Shaping a minibinder against a bacterial DUF4326 domain-containing protein

The starting design is a helical, 73-residue minibinder that rests its first two helices on a mostly loop-built surface of the target, a bacterial DUF4326 domain-containing protein. All structures and outcomes here come from computation rather than measurement.

Target sequence: MTDRPRRIQLSRAKGWRMPDNTVKVDRSTKWGNPYPLQPGRTAEQAVAAFRIHLRETPSLREMAGRELRGKNLACWCPAGAPCHADILLEAANG

Starting design: SNETDEIMERGYRYVVENPAYAMSAGREELQQYVNETGDIIELYEENATSPRQLAQLRELKRLHRAAEARLRQ

On binder helix 1, Glu3, Ile7 and Arg10 lie along target Ser28 to Lys30 and Pro34, Tyr14 meets target Arg27 and Pro36, and Tyr21 covers target Leu37 to Pro39. On helix 2, Gln32, Asn35, Glu36 and Asp39 gather around target Trp76, with the last three also making polar contacts to nearby basic residues. Each variant is made from, and compared with, the best design so far, called the working design.

1. Q: What does D39F do on helix 2? A: It ranks far worse and is dropped. Binder Asp39 forms salt bridges with target Arg12 and Lys24 and a hydrogen bond with target Trp76. Phenylalanine can supply none of these, a likely cause, although the variant cannot be placed reliably on the target.

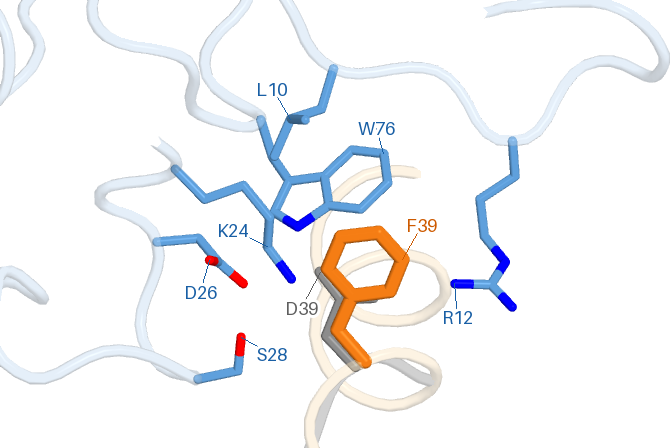
D39F beside target Arg12, Lys24 and Trp76, with the old side chain gray, the new one orange and target residues blue. These views use one predicted model apiece and draw its polar contacts as dashes; the text follows the consensus of the predictions, so the two can differ.

2. Q: How does I7L, on helix 1, fare? A: It is predicted to be harmless but brings no gain, so Ile7 stays. Leucine still touches target Ser28 and Thr29 but leaves Lys30, while binder Ile40 picks up target Ser28. These small shifts between similar side chains may balance out.

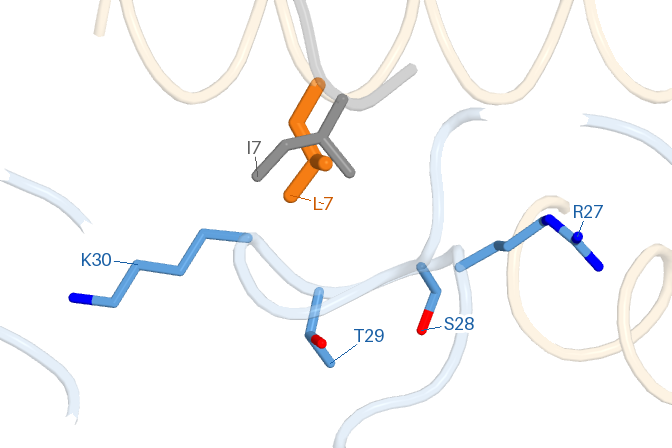
I7L near target Ser28, Thr29 and Lys30.

3. Q: What comes of adding a ring to helix 2 with G38Y? A: The variant ranks better and becomes the working design. Glycine hardly reaches target Arg12, whereas tyrosine lies against it. Aromatic rings pair well with arginine, and replacing glycine may also steady the helix.

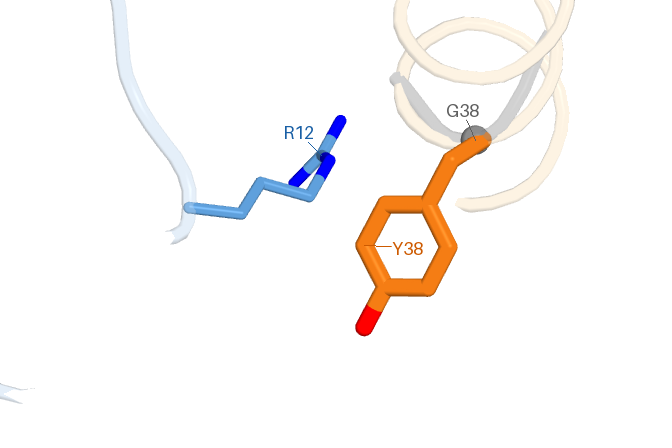
G38Y beside target Arg12.

4. Q: Does lengthening an amide on helix 1 with N18Q matter? A: The ranking is essentially unchanged, and the mutation is set aside. Binder Asn18 only grazes target Pro36, Leu37 and Gln38. Glutamine rests on that proline and hydrogen-bonds to the backbone of target Leu37, but the added contacts bring no evident advantage.

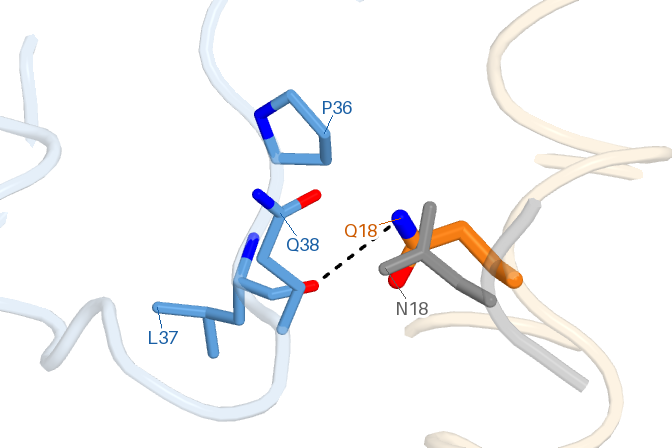
N18Q alongside target Pro36, Leu37 and Gln38.

5. Q: What about I7T, a smaller and more polar residue on helix 1? A: It is predicted to be helpful and is kept. Isoleucine spans target Ser28 to Lys30, while threonine touches only Thr29. Elsewhere, binder Glu3 gains a salt bridge to target Lys30 and binder Asn18 a hydrogen bond to target Gln38. Less bulk may let the helix settle, even though binder Glu36 now nears the like-charged target Asp26.

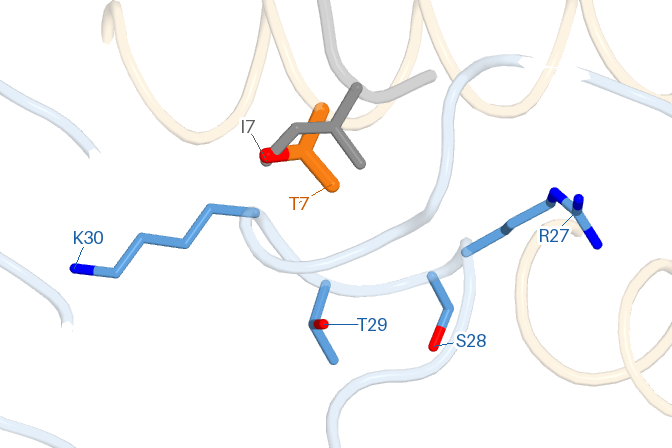
I7T near target Ser28, Thr29 and Lys30.

6. Q: How does N18Q/Q32Y/A55R, one mutation per helix, compare? A: It ranks better, and all three are carried forward. Binder Tyr32 keeps the glutamine's contacts with target Trp76 and Cys77 and adds a hydrogen bond to target Arg27. Binder Gln18 trades a hydrogen bond to target Gln38 for contact with Pro36, and position 55 has no lasting target contact either way. The tyrosine is a plausible contributor, but this variant cannot separate the three.

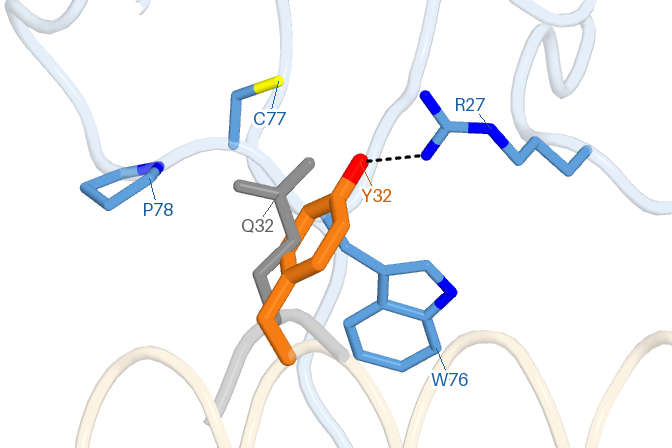
Q32Y among target Arg27, Trp76, Cys77 and Pro78.

7. Q: What follows from E29M on helix 2? A: The design ranks worse, so Glu29 remains. Glutamate merely brushes target Leu37, and methionine packs against it. That apparently sensible hydrophobic pairing does not explain the decline.

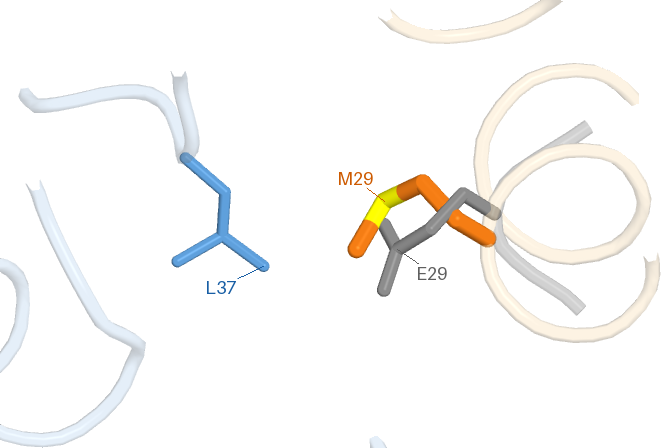
E29M next to target Leu37.

8. Q: What is the effect of R10M/Y21W/E36I, across helices 1 and 2? A: The combination is predicted to be very harmful and is discarded. Binder Met10 gains contact with target Gly32 and Pro34, but binder Trp21 holds only target Pro39, giving up Leu37 and Gln38. Binder Ile36 still touches target Arg27 and Trp76, without the glutamate's hydrogen bond to the arginine's backbone. Either loss could contribute.

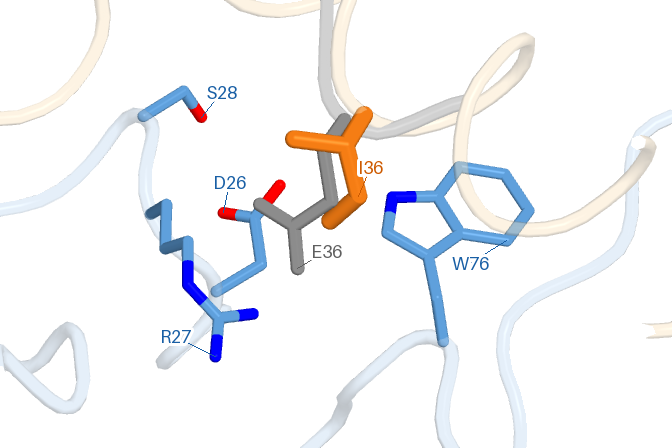
E36I among target Asp26, Arg27 and Trp76.

9. Q: How does helix 2 respond to N35I? A: This variant ranks far worse and is not kept. Binder Asn35 holds target Arg12 through backbone and side-chain hydrogen bonds, while isoleucine retains only the contact with target Trp76. Binder Tyr32 and Glu36 also lose their hydrogen bonds to target Arg27, suggesting that these polar contacts depend on one another.

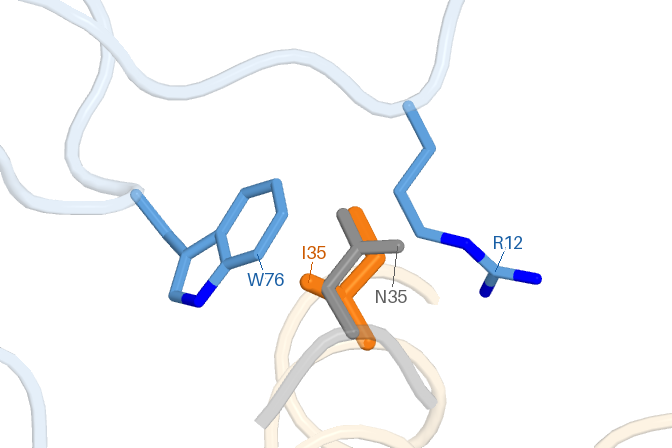
N35I beside target Arg12 and Trp76.

10. Q: Where does Y14L/E29Y/D39Y, on helices 1 and 2, rank? A: Far worse than the working design, which stands. Binder Leu14 largely loses the ring's contact with target Arg27 and Pro36, while binder Tyr29 reaches target Leu37. Binder Tyr39 lies against target Leu10 and Trp76 but forfeits the salt bridges to Arg12 and Lys24. Given D39F, losing the aspartate is a likely cause, though perhaps not the only one.

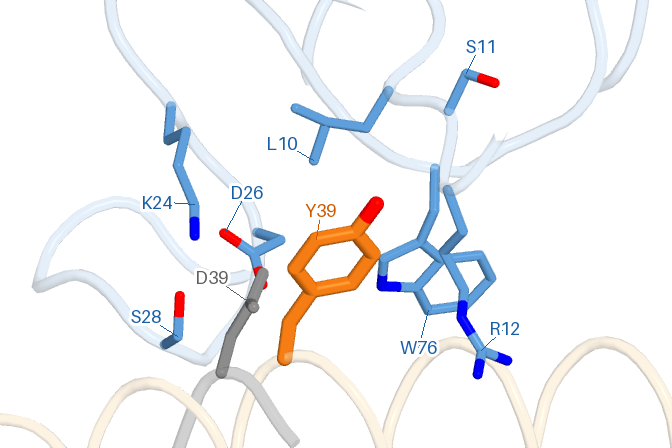
D39Y among target Leu10, Arg12, Lys24 and Trp76.

11. Q: What happens when E36K reverses a charge on helix 2? A: It is predicted to be very harmful, and Glu36 stays. The glutamate nestles against target Arg27 and Trp76 and accepts a hydrogen bond from the arginine's backbone. The lysine variant has no dependable modelled placement. Nearby target Asp26 might seem to invite a positive charge, but lysine cannot accept that bond and may be repelled by the arginine.

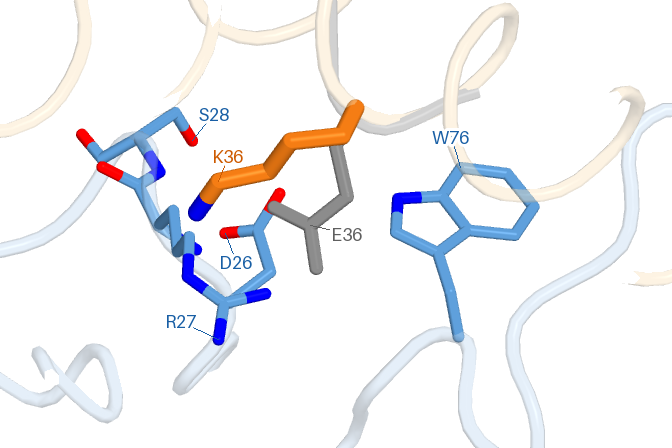
E36K laid onto the earlier design's pose, near target Asp26, Arg27 and Trp76.

12. Q: How does I40H, further along helix 2, perform? A: It ranks far worse and is dropped. Binder Ile40 sits against target Arg27 and Ser28, which histidine scarcely touches, and binder Asn35 loses its hydrogen bonds to target Arg12. The branched hydrophobic side chain may help seat the helix for its neighbours.

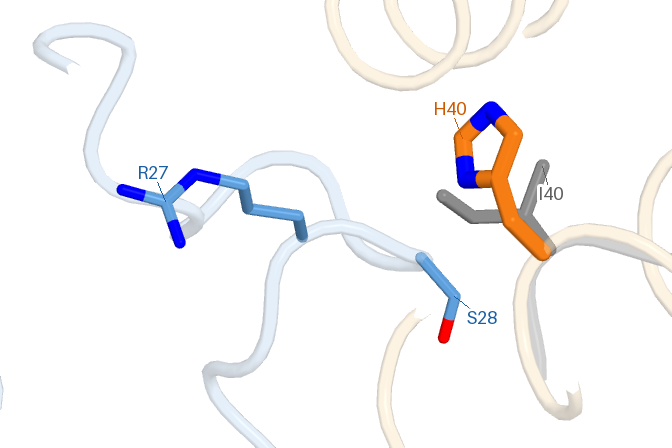
I40H beside target Arg27 and Ser28.

13. Q: What do Y21F/N35E/E36Q do together? A: They are predicted to be harmless, with no gain, so the working design is unchanged. Binder Phe21 covers target Leu37 to Pro39 as tyrosine does. Binder Glu35 keeps the backbone hydrogen bond to target Arg12 and forms a salt bridge with it. Binder Gln36 retains the bond to the backbone of target Arg27 and adds one to Asp26. Polar bonding seems to matter more than exact charge here, though the mutations could offset one another.

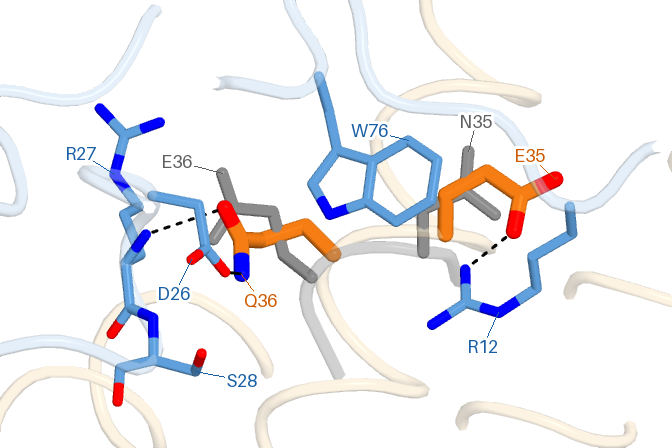
E36Q and N35E among target Arg12, Asp26, Arg27 and Trp76.

14. Q: What does a larger ring on helix 1, Y14W, bring? A: The variant ranks worse, leaving Tyr14 in place. Tryptophan keeps target Arg27, exchanges Pro36 for Leu37 and hydrogen-bonds to the backbone of target Tyr35. Binder Ile40 also loses target Ser28. The new bond may not repay the lost fit of ring against proline.

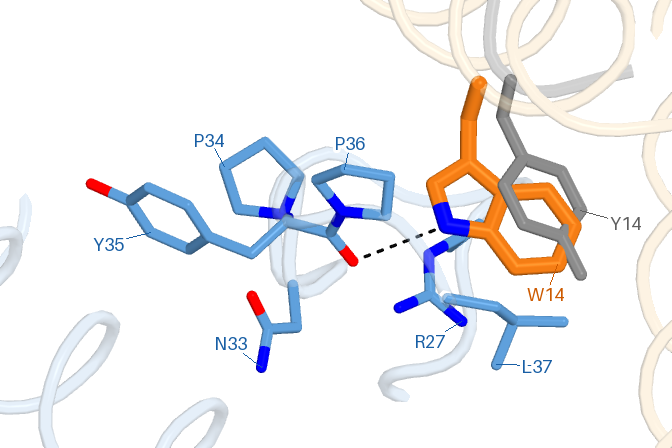
Y14W near target Arg27, Tyr35, Pro36 and Leu37.

15. Q: How does Y32M on helix 2 compare? A: It is predicted to be harmful and is not adopted. Methionine preserves the contacts with target Trp76 and Cys77 but lacks the hydrogen bond to target Arg27, and binder Leu43 leaves target Ser28. This suggests that the tyrosine offers more than hydrophobic bulk.

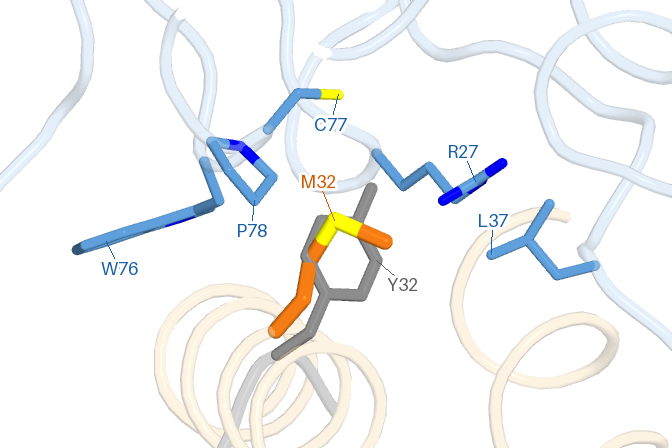
Y32M among target Arg27, Trp76 and Cys77.

16. Q: What is the result of L60I on helix 3? A: It ranks better and joins the working design. Neither side chain has a lasting contact with the target, so the contacts do not explain the gain. A change in the binder's own packing is one possibility.

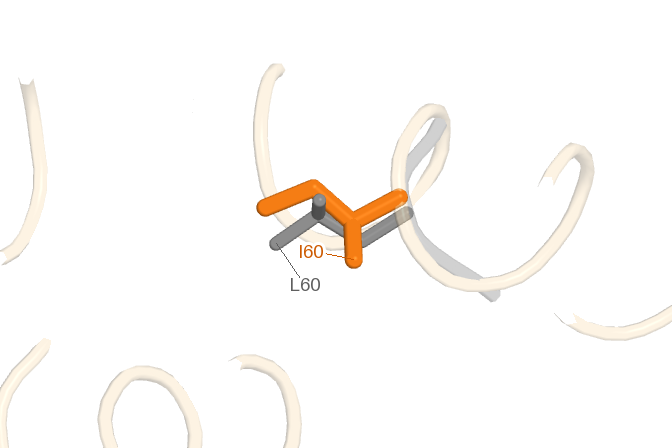
L60I, with no target residue close enough to be drawn.

17. Q: How does N35I fare with binder Ile60 in place? A: Again it ranks far worse, and Asn35 stays. This time isoleucine touches target Arg12 and Trp76 and keeps the backbone hydrogen bond to the arginine. Both N35I variants lose the side-chain bond to that residue, along with the bond from binder Tyr32 to target Arg27, so packing alone seems a poor substitute.

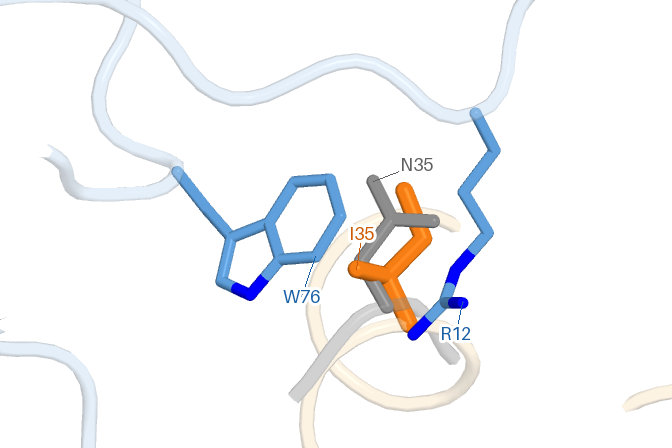
N35I next to target Arg12 and Trp76.

18. Q: What does Y21L do on helix 1? A: The mutation is predicted to be very harmful and is discarded. Leucine contacts target Leu37 and Gln38 but, unlike tyrosine, misses Pro39, while binder Gln18 gains contact with target Leu37. Only tyrosine and phenylalanine span this whole stretch in the variants tried, which suggests that a six-membered ring fits it best.

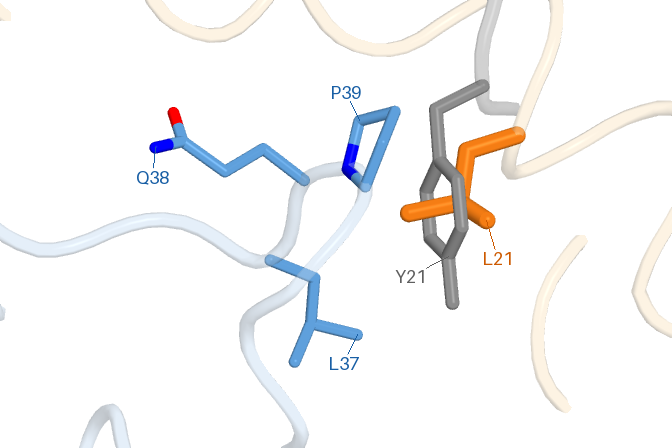
Y21L alongside target Leu37, Gln38 and Pro39.

19. Q: What comes of Y32L on helix 2? A: It ranks worse, so Tyr32 is retained. Leucine stays on target Trp76, shifts from Cys77 to Pro78 and makes no hydrogen bond to target Arg27. As with methionine, the missing hydroxyl, the missing ring or both may be responsible.

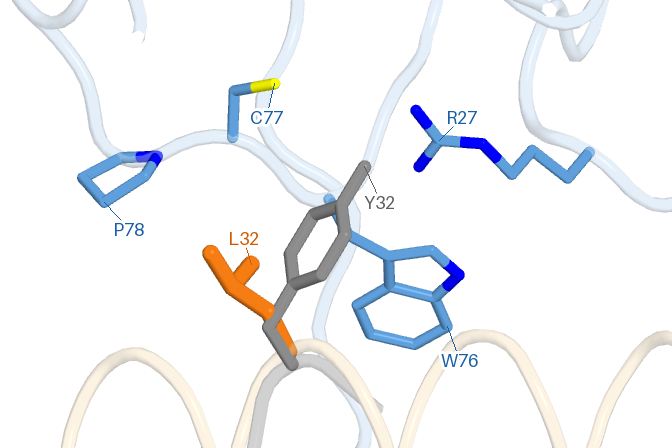
Y32L among target Arg27, Trp76, Cys77 and Pro78.

The best design overall carries I7T/N18Q/Q32Y/G38Y/A55R/L60I. It ranks far better than the start, and its interface is predicted with confidence.

Final design: SNETDETMERGYRYVVEQPAYAMSAGREELQYYVNETYDIIELYEENATSPRQLRQLREIKRLHRAAEARLRQ

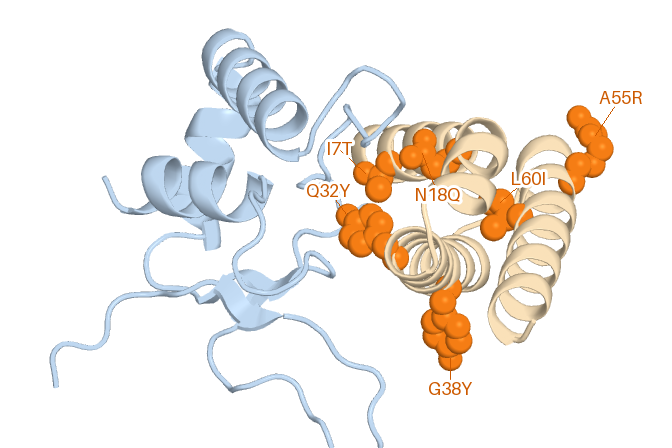
The whole final complex, with the target pale blue, the binder pale orange and side chains that differ from the start as orange spheres.

For this target, the predictions favor a helix 2 that surrounds target Trp76 while bonding to target Arg12, Lys24 and Arg27. On the binder, that means aspartate at 39, hydrogen-bonding side chains at 35 and 36, tyrosines at 32 and 38, and isoleucine at 40. Asparagine at 35 and glutamate at 36 serve well, and glutamate and glutamine, respectively, are tolerated together alongside Y21F.

On helix 1, the predictions favor a small threonine at 7, tyrosine at 14 against target Arg27 and Pro36, and a tyrosine-sized ring at 21 across target Leu37 to Pro39. Away from the interface, they prefer isoleucine to leucine at binder position 60. They argue against aromatic rings at 39, isoleucine at 35, lysine at 36, histidine at 40, tryptophan at 14, methionine at 29 and aliphatic replacements at 21 or 32. Above all, they disfavor trading the polar bonds around target Trp76 for hydrophobic contact.